User: The target is a GIY-YIG domain-containing protein from Candidatus Curtissbacteria, possibly just one domain of it: MEGEVSNVPPVEKTTAAKKSRFISRVPQAVRTLIRRSSKKEGVNDKQEIFYYGTPFDFQGLPKIGDGEGWGAGIYLTKSRNYAESYARGGESYRQHIAAEAKGKPRNPQLIKITVAGQANIVNLEIPTPKELENAILEKLNEAERTSFLKRYSAFGSNTEAFKNALAQTVPAERYVAMLREAGIDGFRDLTRDEIAILNPAVLKRVGTEKLTGFEN

The starting minibinder has 68 residues: MKKILTYEELKFIVSKYVEDFQIFFFPNGIVTVIVENPQGLDREIFEEYLSKKARSDGRELELIFRDN

Where does it sit?

Model: Its opening loop and first helix lie near the target's Trp70, Tyr86 and Arg192, while its second helix runs from the target's Lys150 and Phe155 to Glu68. All structures and binding effects here are computed, not measured.

User: What do the binder edits K52R and K53H do?

Model: Together they are predicted to strengthen binding greatly, so this design becomes the parent. In the second helix, Lys52 only rests against the target's Gly69, whereas Arg52 hydrogen-bonds to the target backbone at Glu68 and Ala167. His53 stays against the target's Gly69 and Trp70 but loses lysine's hydrogen bond to Gly69. Arginine's extra donors may help, though the pose shifts and neither edit is isolated.

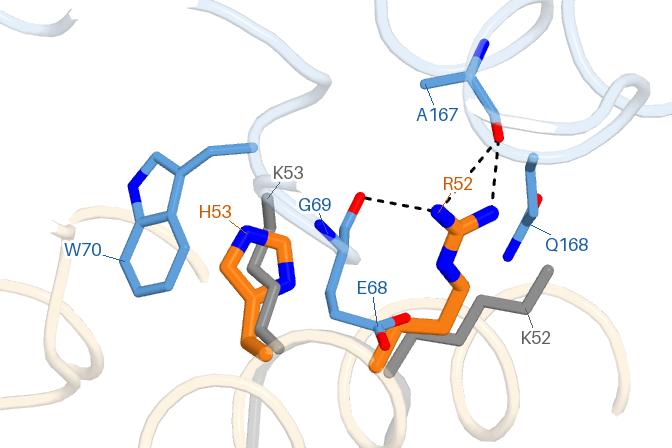
K52R and K53H near Glu68, Trp70 and Ala167, with old side chains gray, new ones orange and target residues blue. In every panel, a dashed line is a polar contact in that particular model; some don't hold up in repeat predictions, and the text doesn't count them.

User: And I45T?

Model: It is expected to reduce affinity sharply, and the parent stays. Ile45, in the second helix, nestles among the target's Lys150, Arg151, Ala154 and Phe155. Threonine yields no reliable placement, perhaps because its hydroxyl suits this greasy patch poorly.

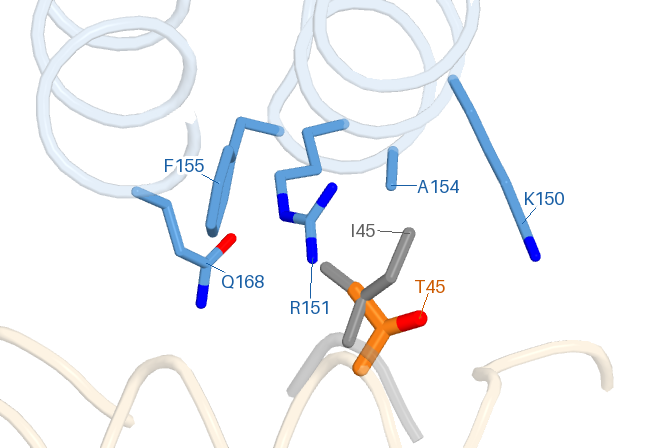
I45T overlaid on the parent's pose, beside Arg151, Ala154 and Phe155.

User: What about K2A with I13D?

Model: Predicted binding weakens greatly, so both are dropped. Alanine in the opening loop gives up Lys2's salt bridge to the target's Glu100. In the first helix, Ile13's contact with the target's Trp70 gives way to an aspartate that pairs with Arg192 but sits near the like-charged Glu160. The pose moves, and either edit could be responsible.

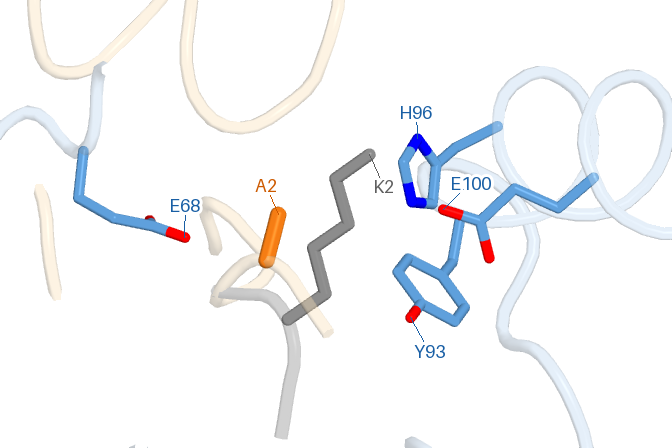
K2A with the target's Tyr93, His96 and Glu100.

User: How does R59Y fare?

Model: A large drop in affinity is expected, leaving the parent unchanged. Arg59, in a loop, grazes the target's Ser92, while tyrosine leans on the target's Arg94. These contacts don't explain the loss.

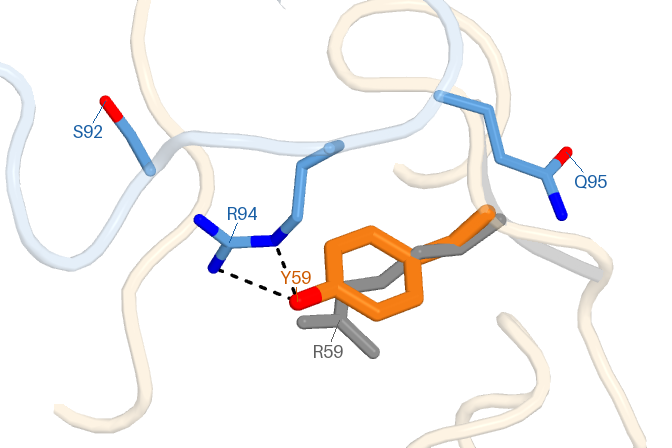
R59Y near the target's Ser92, Arg94 and Gln95.

User: What happens with E9M?

Model: It is predicted to weaken binding severely and is discarded. Glu9, in the first helix, hydrogen-bonds to the target's Tyr82 and forms a salt bridge with Arg192. Methionine keeps only the contact with the target's Trp70, the pose shifts, and the binder's Met1 loses its backbone bond to Tyr75. The carboxylate probably helps anchor this region.

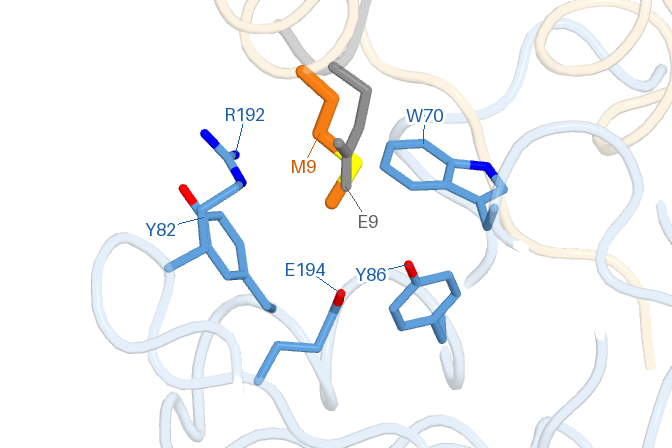
E9M among the target's Trp70, Tyr82 and Arg192.

User: And M1F plus I45Y?

Model: The pair is expected to reduce affinity greatly, so neither is kept. Met1 lies against the target's Thr77, Tyr82 and Tyr86, and Ile45 against Ala154 and Phe155. The variant cannot be placed with confidence; a rigid ring might crowd either spot.

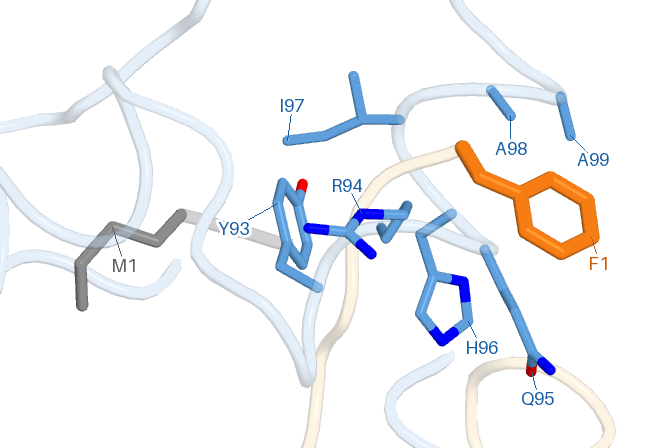
M1F overlaid on the parent's pose, with target residues Tyr93 through Ala99.

User: What comes of H53Y and G58A?

Model: Binding is predicted to weaken considerably, and the parent stands. Tyr53 keeps histidine's contacts with the target's Gly69 and Trp70 and adds a hydrogen bond to Gly69's backbone. Ala58 loses the loop glycine's faint touch on the target's His96. The pose shifts, but the contacts offer no clear cause.

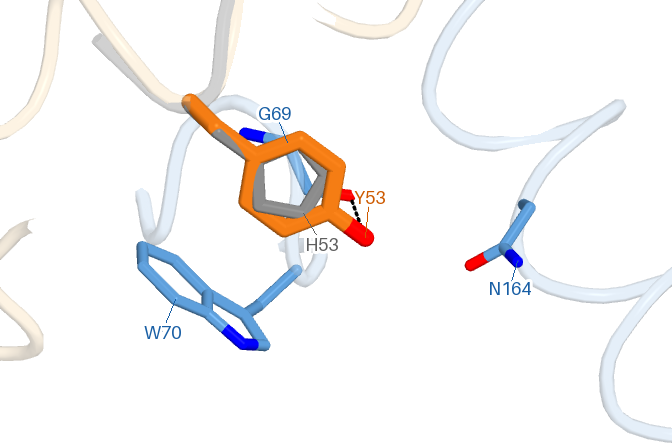
H53Y beside the target's Gly69, Trp70 and Asn164.

User: What does D42H do?

Model: Expected affinity falls steeply, so it is set aside. Asp42, in a loop, only brushes the target's Lys150 and Ala154, yet histidine leaves the pose uncertain. Negative charge near that lysine may matter, though such slight contacts cannot establish it.

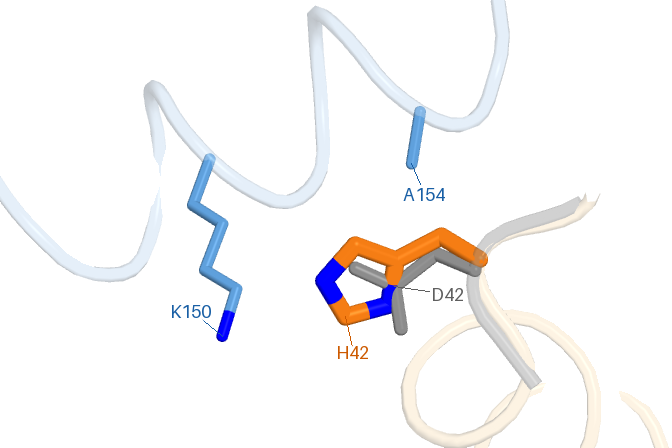
D42H overlaid on the parent's pose, near Lys150 and Ala154.

User: How about Y17L with E48D?

Model: They are predicted to weaken binding greatly and are not retained. Tyr17, in the first helix, meets the target's Phe155, and Glu48, in the second, forms a salt bridge with the target's Arg151. No dependable pose emerges. Losing the ring or shortening the acid's reach could each be costly.

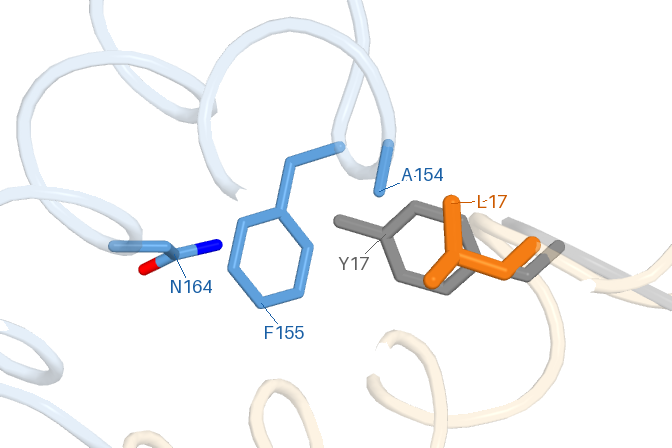
Y17L overlaid on the parent's pose, near Ala154, Phe155 and Asn164.

User: And K3E?

Model: This edit is expected to reduce affinity drastically, and the parent remains. Lys3, in the opening loop, lies along the target's Trp70 and Tyr75, hydrogen-bonds to Tyr82 and forms a salt bridge with Glu194. Glutamate gives no trustworthy placement, plausibly because it repels Glu194, even with Arg192 nearby.

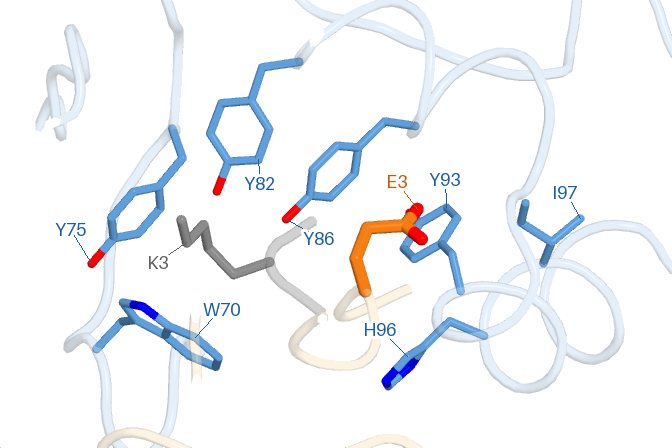
K3E overlaid on the parent's pose, near Trp70, Tyr75 and Tyr82.

User: What about I4V?

Model: It is expected to enhance affinity, making this the new parent. Ile4 touches the target's Tyr86, Tyr93 and His96. Valine keeps the His96 contact, and its backbone hydrogen-bonds to Tyr86, while the binder's Met1 gains contact with the target's Leu76. The smaller side chain may let the opening loop settle more snugly.

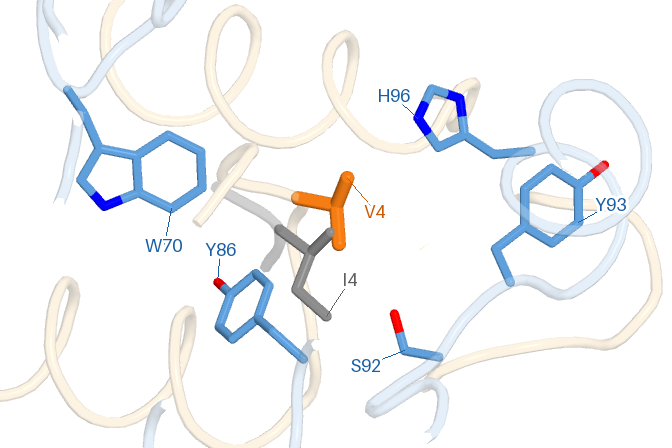
I4V with the target's Tyr86, Tyr93 and His96.

User: And L10G together with I45V?

Model: The pair is predicted to strengthen binding, and both carry forward. Position 10, in the first helix, has no consistent target contact before or after. Val45 keeps all four of isoleucine's partners, and the binder's Glu44 gains a salt bridge to the target's Lys150. Neither edit can be credited alone, but valine is threonine's nonpolar lookalike, which suggests that polarity was the trouble with I45T.

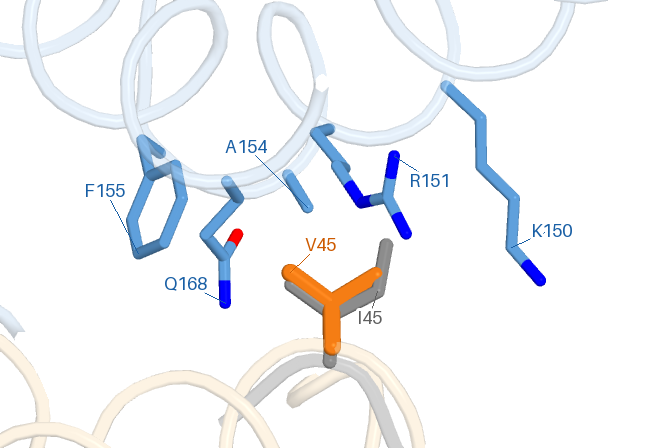
I45V against the target's Lys150, Arg151, Ala154 and Phe155.

User: What follows from F12Y with R59Y?

Model: Predicted binding weakens greatly, so the parent holds. Phe12, in the first helix, lies against the target's Thr191 and Arg192, while tyrosine keeps only Arg192. Neither residue at 59 engages the target steadily. Since R59Y alone fares badly in an earlier parent, the blame need not fall on F12Y.

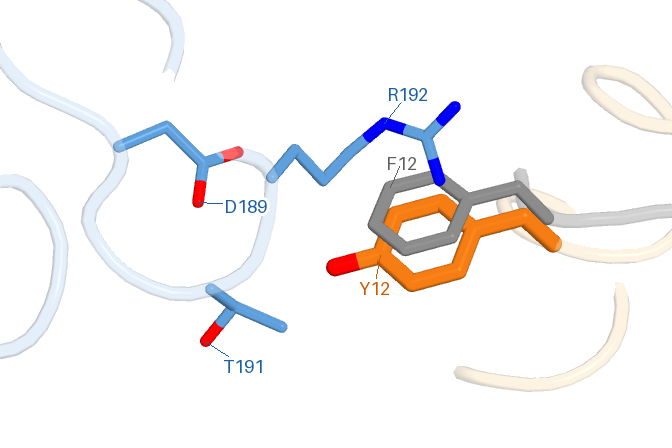
F12Y near the target's Asp189, Thr191 and Arg192.

User: How do K2N and H53R turn out?

Model: They are expected to reduce affinity substantially and are dropped. Position 2 only skims the target either way. Arg53 keeps histidine's contacts and adds hydrogen bonds to the target's Gly69 and Asn164, but the pose shifts and the binder's Glu9 loses its hydrogen bond to the target's Tyr86. Local gains may come at a cost elsewhere.

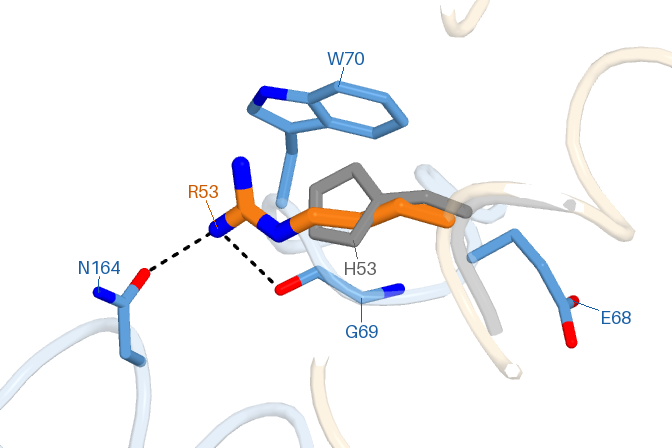
H53R with the target's Gly69, Trp70 and Asn164.

User: And F12Y with E44G?

Model: A large loss of affinity is predicted, and neither is adopted. Phe12, beside the target's Thr191 and Arg192, gains a hydroxyl, while glycine removes Glu44's salt bridge partner for the target's Lys150 and may loosen the second helix. The pose becomes too uncertain to tell which matters.

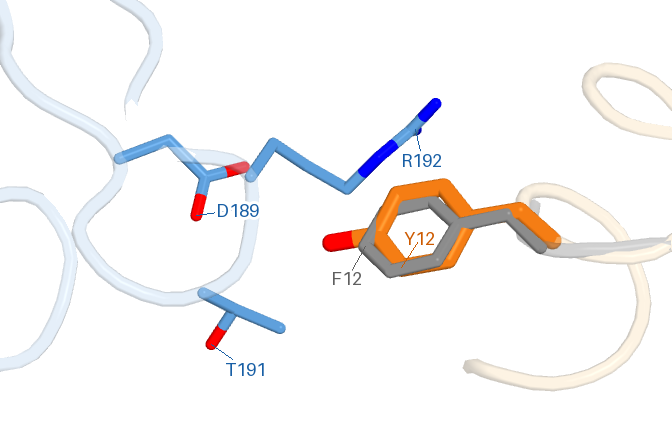
F12Y overlaid on the parent's pose, near Asp189, Thr191 and Arg192.

User: Which design comes out best overall?

Model: The one carrying I4V, L10G, I45V, K52R and K53H, with a confidently modelled interface and far stronger predicted binding than the start: MKKVLTYEEGKFIVSKYVEDFQIFFFPNGIVTVIVENPQGLDREVFEEYLSRHARSDGRELELIFRDN

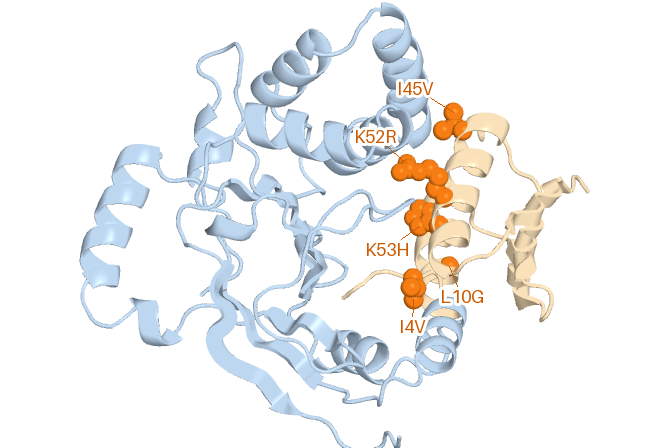
The final complex, with the target pale blue, the binder pale orange and side chains that differ from the start as orange spheres.

User: So what does this target want from a binder?

Model: Around the target's Trp70 and Tyr82, the predictions favor Lys3 paired with the target's Glu194 and Glu9 paired with its Arg192. The binder's Met1, a compact Val4, Phe12 and Ile13 supply the surrounding nonpolar contacts.

At the target's Phe155, they favor a branched, nonpolar side chain at binder position 45, flanked by Tyr17 and Tyr49, with Glu44 and Glu48 answering the target's Lys150 and Arg151. Beside the target's Glu68 and Gly69, they favor Arg52 with His53, where the arginine bonds to exposed backbone. Several of these preferences rest on paired edits or contacts alone.

The predictions argue against an acid at binder position 3, methionine at 9, threonine at 45, histidine at 42 and tyrosine at 59. They also caution against judging by hydrogen bonds alone, since designs with tyrosine or arginine at 53 add them yet have much weaker predicted binding.